Target, a cation transporter from Gammaproteobacteria (possibly a single domain of it): MNKEPSSPCACSGGNGQQTACASEQASTETTVFHVSNMDCRNEEALVRRTLEGMPGVERLLFDLPQRLLTISHREVSADALEQALNSVGMKAQAFRD

Starting nanobody, numbered sequentially along the chain: QVQLQESGGGVVGPGGSLRLACAFSGRTLLIAAIAWFRQTPGEERDFVAAIDLPFGDISYGDFVEGRFTITRDNAKNTVNLQMNFLKPEDTADYYCAARRVGRPAGEYSYWGQGTQVTVSS

Modelled complex:
Amino acid sequence: MNKEPSSPCACSGGNGQQTACASEQASTETTVFHVSNMDCRNEEALVRRTLEGMPGVERLLFDLPQRLLTISHREVSADALEQALNSVGMKAQAFRD
Amino acid sequence: QVQLQESGGGVVGPGGSLRLACAFSGRTLLIAAIAWFRQTPGEERDFVAAIDLPFGDISYGDFVEGRFTITRDNAKNTVNLQMNFLKPEDTADYYCAARRVGRPAGEYSYWGQGTQVTVSS
Repeated sequence: MNKEPSSPCACSGGNGQQTACASEQASTETTVFHVSNMDCRNEEALVRRTLEGMPGVERLLFDLPQRLLTISHREVSADALEQALNSVGMKAQAFRD
Repeated sequence: QVQLQESGGGVVGPGGSLRLACAFSGRTLLIAAIAWFRQTPGEERDFVAAIDLPFGDISYGDFVEGRFTITRDNAKNTVNLQMNFLKPEDTADYYCAARRVGRPAGEYSYWGQGTQVTVSS
């Protein structure tokens, strides 16, 4: 009856919105934040220290001119990352739509 | 929205090569990964290859066995699949798909219309 652990999924796509079974095998997610007040290397350093201390954060990519932060992560949600950034004074908004 | 368009399919003899392209457009900051899948009539889609766009990580389905190479051309907003040493069992419709940021790996929400690859002697 409870079958979700036995097979990851069927990769059927009726309308292209179905979850596809990818052999990526990575449980890794990618989240992009716009961080409106991250405009110098001091803020980048603060953000890096804050996020690299979190279990599950794997890689960070900074684009200071555009105030973008891309995070590769697993076992930690985008909401938790946003809250961590906000807690150190960064005004972060995740791209969600 | 994100839009995907495949091209480059066709007919080739066994051992031949084809290069597929997936052009992506629209809200491209929403794309975390581009992947290729293939499907024969009456069967499930098989994963072929994927590339993570921000970090460049690449993965392949087991049946690829080093014959295909996925690459990205940032200047053209395309992801290409170079397919070498093609076999008749590679005959399928090939689909480009995109995983949206904030979705788990393996969850693809945007799909192209497909391009046919036929390998016959």

All structures here are predictions, and every statement about binding is computed from them rather than measured.

## Variant 1: Pro54Phe + Gly102Gln

Pro54 in the binder's CDR2 rests on target Thr70, while Gly102 in CDR3 makes a backbone-to-backbone hydrogen bond with target Thr30. With both changed, predicted affinity rises, and this becomes the working design.

Phe54 reaches target Thr30, Val32 and Leu61 as well as Thr70. Gln102 keeps the backbone bond and adds packing on target Thr31. The pose shifts, costing the contacts of binder Leu30 with target Asp97 and binder Phe55 with target Leu60. Fuller coverage of the target's strands probably helps, though neither change can be credited alone.

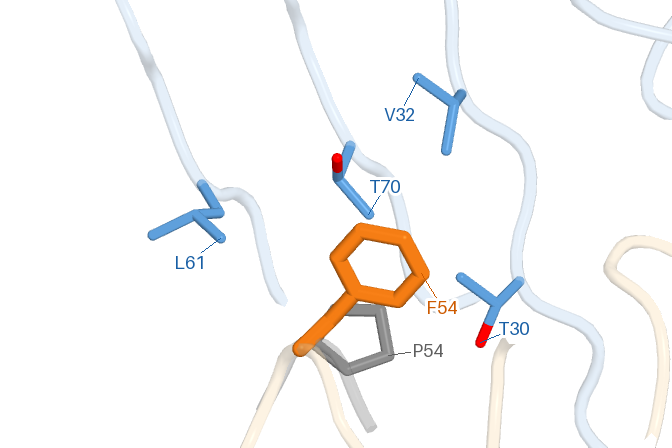
Pro54Phe beside target Thr30, Val32, Leu61 and Thr70, with the old side chain in gray, the new one in orange and target residues in blue. Each close-up shows one of several predicted models, with close polar atoms joined by dashes; the text goes by what most predictions agree on, which may be fewer bonds.

## Variant 2: Asp57Trp + Ser59Ile

In CDR2, Asp57 forms a salt bridge with target Arg59, and the binder's Ser59 has no steady contact. The pair is predicted to weaken binding sharply.

The nanobody repositions, with Trp57 on target Pro5 and Glu24 and Ile59 still unengaged. Binder Arg27 gains a hydrogen bond to the backbone of target Arg96. Losing the charge pair is a plausible cause, but the two changes are not separated.

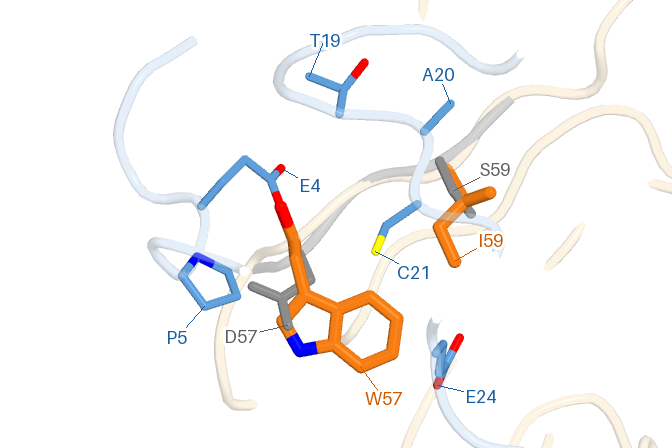
Asp57Trp + Ser59Ile near target Pro5 and Glu24, with the old binder laid onto the new pose.

## Variant 3: Arg27Tyr

Arg27 in CDR1 only grazes target Arg96. With tyrosine here, the modelled interaction gets weaker.

Tyr27 finds no steady partner, and the pose moves. So little contact is lost that the reason is unclear.

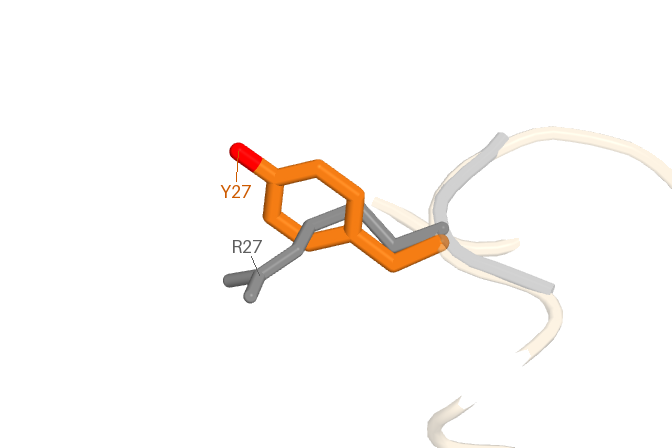
Arg27Tyr with the old binder laid onto the new pose and no target residue near enough to draw.

## Variant 4: Ser59Asp

The binder's Ser59, which has no lasting contact with the target, becomes aspartate. This is predicted to be about neutral, so the working design keeps serine.

Asp59 is likewise unengaged despite a shift in pose, which probably explains why the added charge matters little.

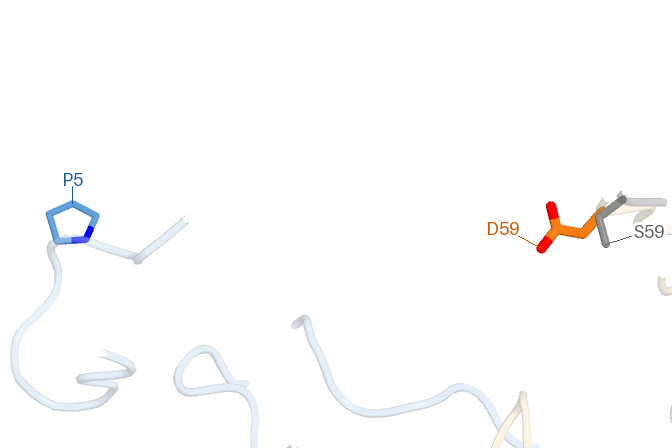
Ser59Asp shown with target Pro5.

## Variant 5: Phe54Tyr + Val101Leu + Ala105Glu

Phe54 covers target Thr30, Val32, Leu61 and Thr70. In CDR3, Val101 brushes target Thr30, Val32 and Phe95, and Ala105 brushes target Thr28. The combination is predicted to strengthen binding, and all three changes are carried forward.

In the adjusted pose, Tyr54 sits on target Val32 and Thr70, and the longer Leu101 packs properly on target Thr30 and Val32. Glu105 lies against target Thr28 and forms a backbone-to-backbone hydrogen bond with it, which does not involve its charge. Binder Gln102 gains a bond to the backbone of target Phe95, while binder Leu29 leaves target Leu68. A closer CDR3 fit is a likely reason, but the individual contributions are unknown.

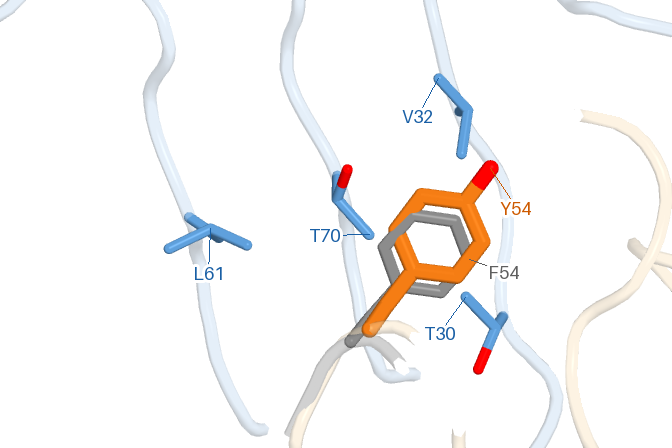
Phe54Tyr among target Thr30, Val32, Leu61 and Thr70.

## Variant 6: Pro104Thr

Pro104 in CDR3 lightly touches target Ser27, Thr28 and Glu29. Predicted affinity falls steeply when it becomes threonine.

Thr104 grazes only Ser27, and the pose changes. Binder Gln102 loses its packing on target Thr31 and Ala78, and Glu105 loses its backbone bond to target Thr28. Proline restricts the backbone, so it probably holds the loop in the shape its neighbours need.

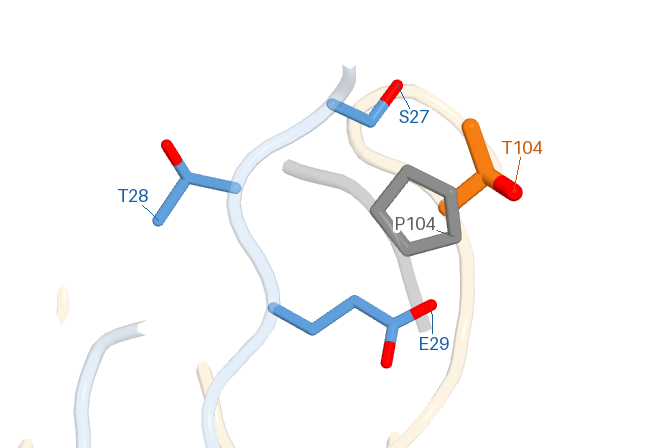
Pro104Thr alongside target Ser27, Thr28 and Glu29.

## Variant 7: Gln102Ser

Besides its backbone bond to target Thr30, Gln102 now packs on target Thr31 and Ala78 and hydrogen-bonds to Arg96 and the backbone of Phe95. The serine variant is expected to be a much weaker binder.

Ser102 keeps the backbone bond and adds a hydrogen bond to Thr31, but the other contacts vanish. Binder Leu30 also comes off target Phe95. Serine seems too short to bridge these parts of the target.

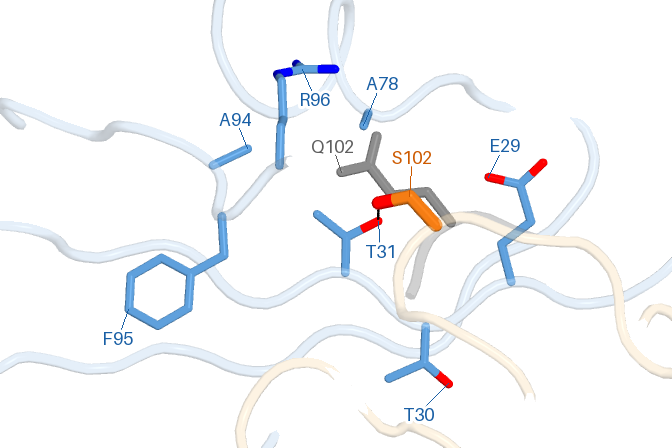
Gln102Ser with target Thr30, Thr31, Ala78, Phe95 and Arg96.

## Variant 8: Phe55Ile

Phe55 in CDR2 lies across target Arg59, Thr70, Ile71 and Ser72. Isoleucine is predicted to be deleterious.

Ile55 merely skims target Thr30, Arg59, Leu61, Thr70 and Ser72, although the shifted pose brings binder Leu101 onto target Phe95. A branched aliphatic side chain apparently cannot cover this surface as a flat ring does.

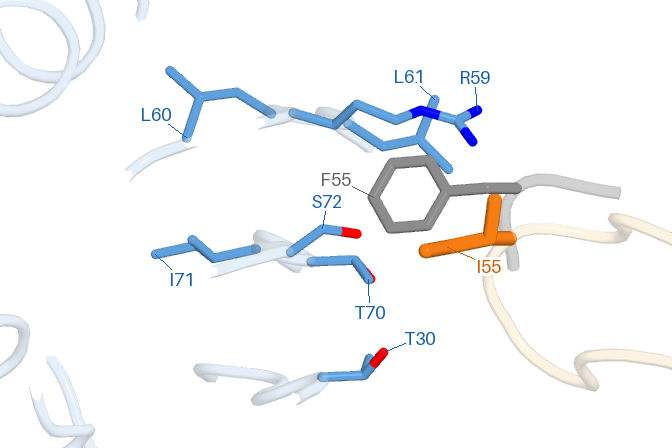
Phe55Ile over target Arg59, Thr70, Ile71 and Ser72.

## Variant 9: Gln102Phe

Phenylalanine replaces the glutamine that links target Thr30, Thr31, Ala78, Phe95 and Arg96. The modelled interaction gets far weaker.

No reliable pose emerges, so there are no new contacts to read. The ring is bulky and cannot make the amide's hydrogen bonds. Taken with serine, this suggests the site rewards length and polarity together.

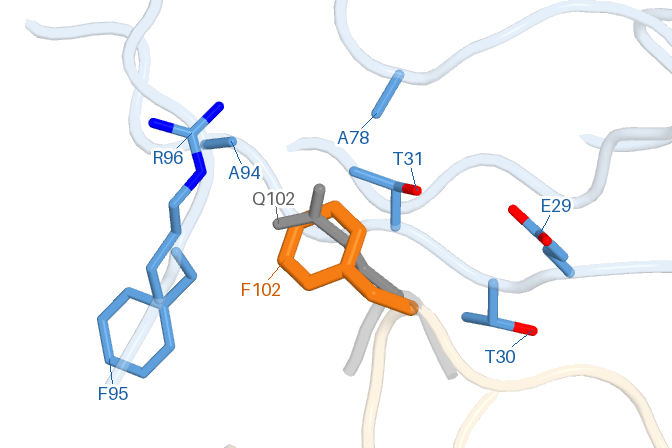
Gln102Phe with target Thr30, Thr31, Ala78, Phe95 and Arg96.

## Variant 10: Leu29Tyr + Leu30Trp + Tyr110Ala

Both CDR1 leucines pack on target Phe95, and Tyr110 in CDR3 just reaches target Asp97. Predicted affinity falls with this set.

The pose moves, with Tyr29 still on Phe95, Trp30 spread over target Phe95, Arg96 and Asp97, and Ala110 out of contact. The wider coverage brings no net benefit, and the contacts do not show which change is responsible.

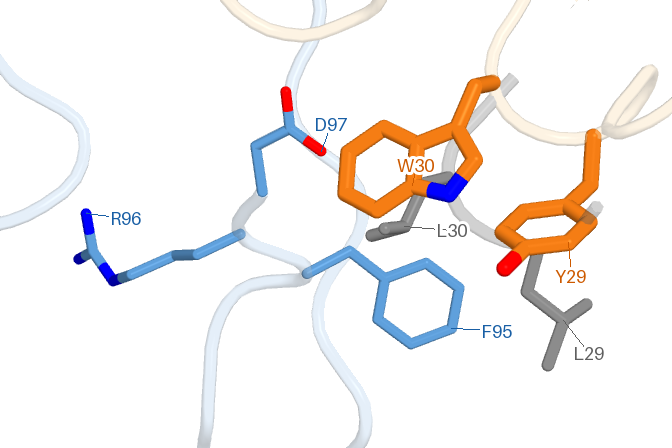
Leu29Tyr + Leu30Trp beside target Phe95, Arg96 and Asp97.

## Variant 11: Arg27Tyr

This change returns in the current working design, where Arg27 brushes target Arg96 and Asp97. It is again predicted to weaken binding.

Tyr27 only grazes target Phe95, and the shifted pose loses a salt bridge between binder Arg100 and target Asp97. That loss is not seen in variant 3, so it is a doubtful explanation. Arg27 may influence the pose indirectly.

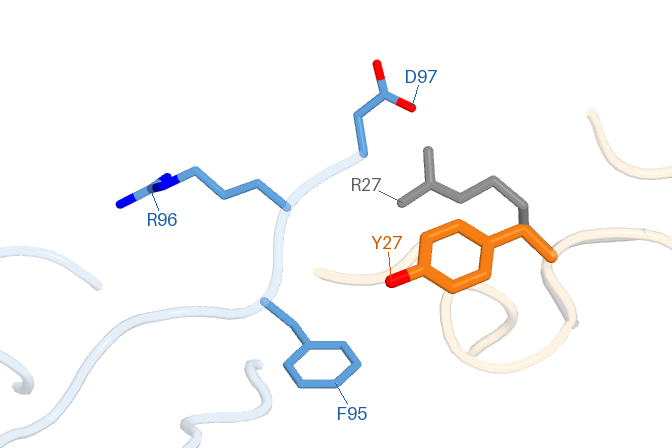
Arg27Tyr near target Phe95, Arg96 and Asp97, with the old binder laid onto the new pose.

## Variant 12: Leu101Val + Glu105Arg

Leu101 packs on target Thr30 and Val32, and Glu105 packs and backbone-bonds with target Thr28. Predicted affinity stays about level, and neither change is kept.

Val101 has only light contact. Arg105 retains both Thr28 interactions, although its charge sits near target Arg59. As the pose shifts, binder Ala32 settles on target Thr30 and Tyr54 on target Leu61, while Gln102 leaves target Ala78. Gains and losses may cancel, and the backbone bond at 105 survives charge reversal.

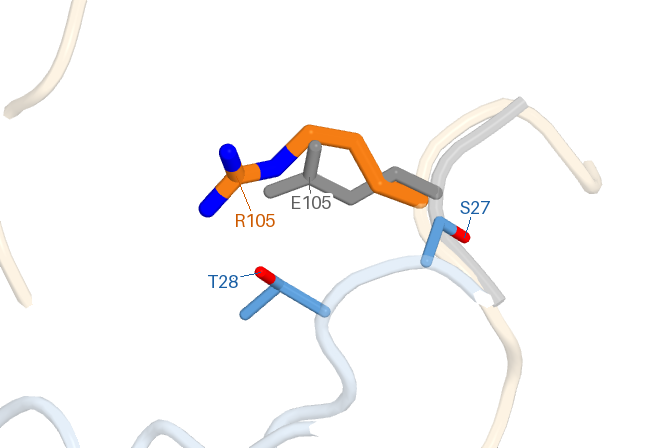
Glu105Arg next to target Ser27 and Thr28.

## Variant 13: Phe55Asp

Aspartate replaces the ring that covers target Arg59, Thr70, Ile71 and Ser72. This is predicted to be strongly deleterious.

The complex cannot be modelled with confidence. Although target Arg59 offers an opposite charge, a small carboxylate probably gives up too much packing and is costly to bury.

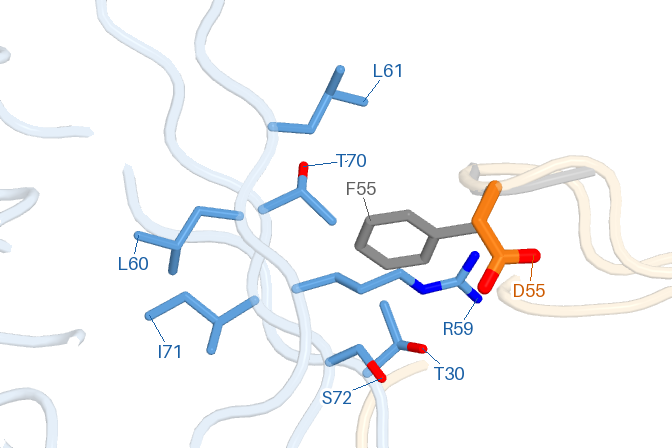
Phe55Asp near target Arg59, Thr70, Ile71 and Ser72, with the variant laid onto the earlier design's pose.

## Variant 14: Arg100Leu

Arg100 in CDR3 forms a salt bridge with target Asp97. The leucine variant is expected to be a stronger binder and becomes the working design.

Leu100 packs against Asp97 in a shifted pose. A salt bridge to the last residue of the chain may be exposed and worth little, while leucine could sit more snugly. The contacts alone do not establish this.

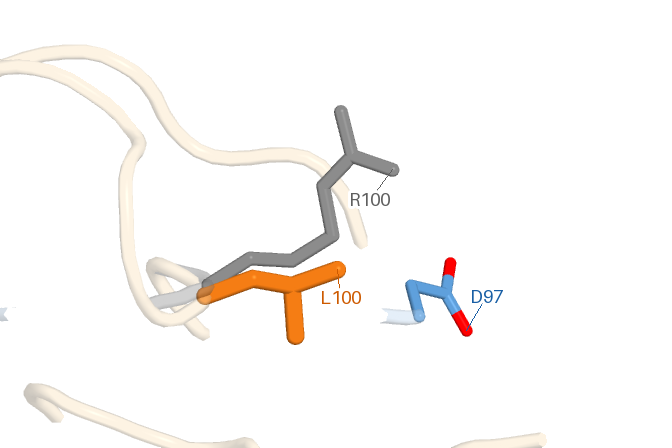
Arg100Leu beside target Asp97, with the old binder laid onto the new pose.

## Variant 15: Ala32Ile

Ala32 in CDR1 makes only faint contact with target Thr30. Isoleucine is predicted to weaken binding greatly.

No dependable pose is found. Binder residues 101 and 102 also meet target Thr30, so a larger side chain may crowd this spot or disturb the binder's loops.

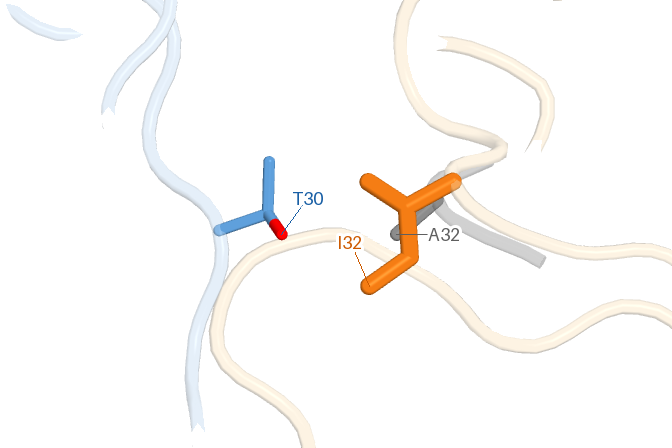
Ala32Ile facing target Thr30.

## Variant 16: Leu30Ile + Phe55Tyr

Leu30 rests on target Phe95 and Asp97, and Phe55 on target Arg59 and Thr70 through Ser72. With these two changes, predicted affinity falls a long way.

The prediction gives no trustworthy arrangement. Both changes are conservative, but they affect two packing sites at once. Either the altered branching or the added hydroxyl could fit poorly.

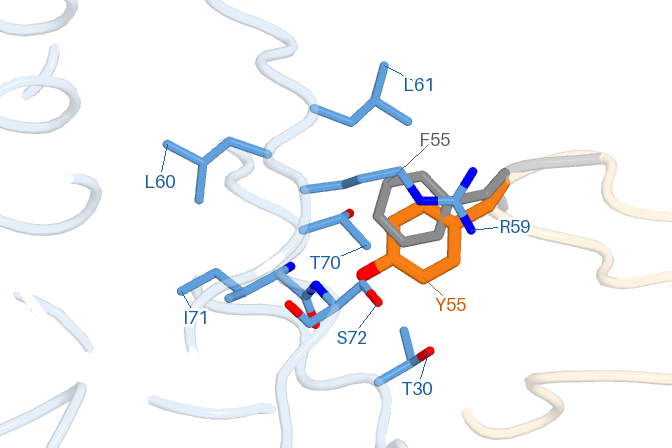
Phe55Tyr near target Arg59, Thr70, Ile71 and Ser72, with the variant laid onto the earlier design's pose.

## Variant 17: Leu30Lys + Phe55Tyr + Tyr108Ile

Leu30 and Phe55 start with the same contacts as above, while Tyr108 in CDR3 has no steady partner. The modelled interaction gets much weaker.

Again the pose is unresolved. Tyr55 is common to both variants, but each also removes Leu30, so the hydroxyl cannot be singled out.

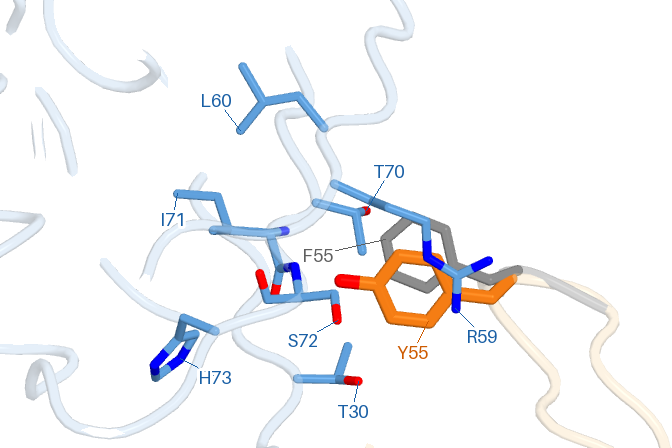
Phe55Tyr with target Arg59 and Thr70 through His73, the variant laid onto the earlier design's pose.

## Variant 18: Tyr54Phe + Glu105Arg

Tyr54 packs on target Val32 and Thr70, and Glu105 holds target Thr28 through packing and a backbone bond. Together the changes are predicted to be deleterious.

Phe54 adds target Leu61. Arg105 keeps the backbone bond but turns toward the target's N-terminus, forming a salt bridge with Glu4, packing on Glu4 and Pro5, and bonding to the backbone of Lys3. In this shifted pose, binder Asp62 pairs with target Lys3, while binder Leu30 leaves target Phe95. Contacts with a probably flexible tail may be poor compensation, though neither change is isolated.

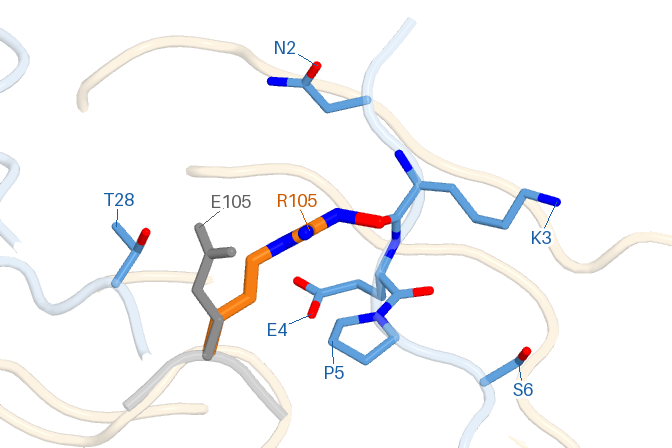
Glu105Arg with target Lys3, Glu4, Pro5 and Thr28.

## Variant 19: Leu101Arg

Leu101 sits on target Thr30 and Val32. With arginine in its place, the nanobody is expected to be a far weaker binder.

No convincing pose results. Leucine and valine are both accommodated here, so the likely problem is a long, charged side chain on a largely nonpolar patch.

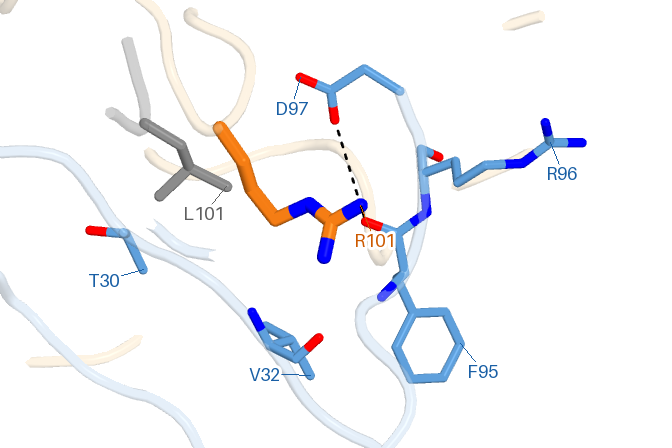
Leu101Arg among target Thr30, Val32, Phe95, Arg96 and Asp97.

## The resulting design

The best design overall is variant 14, carrying Pro54Tyr + Arg100Leu + Val101Leu + Gly102Gln + Ala105Glu. Its predicted affinity is far above that of the start, and its modelled interface is moderately confident.

Final sequence: QVQLQESGGGVVGPGGSLRLACAFSGRTLLIAAIAWFRQTPGEERDFVAAIDLYFGDISYGDFVEGRFTITRDNAKNTVNLQMNFLKPEDTADYYCAARLLQRPEGEYSYWGQGTQVTVSS

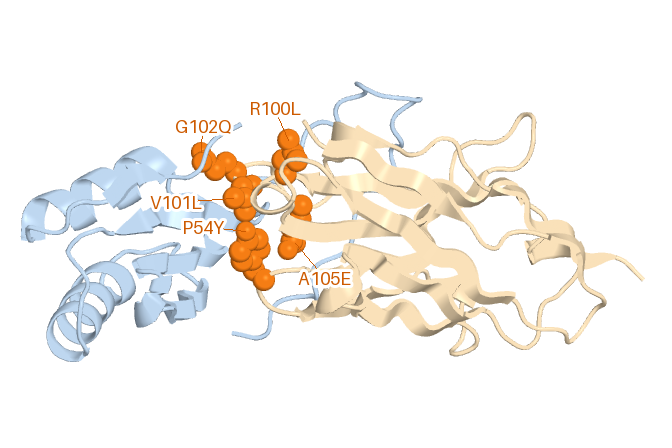
The whole final complex, with the target in pale blue, the binder in pale orange and side chains that differ from the start as orange spheres.

## What this target wants

The predictions favor a binder that covers the target's strands with aromatic and aliphatic side chains. In CDR2, that means a ring at 54 over target Val32 and Thr70, phenylalanine at 55 over target Arg59 and Thr70 through Ser72, and probably Asp57 paired with target Arg59.

In CDR3, they favor backbone hydrogen bonds from binder positions 102 and 105 to target Thr30 and Thr28, with Pro104 between them. Position 102 suits glutamine, whose long polar side chain reaches target Phe95 and Arg96. Position 101 suits an aliphatic residue on target Thr30 and Val32, and leucine at 100 is preferred to arginine despite the nearby target Asp97. In CDR1, Leu29 and Leu30 cover target Phe95, with Arg27 and a small Ala32 best retained.

The models argue against charge at 55 or 101, extra bulk at 32, a short or aromatic replacement for Gln102, and loss of Pro104. They also give little reason to pursue contacts with the target's N-terminal tail at the expense of this central packing.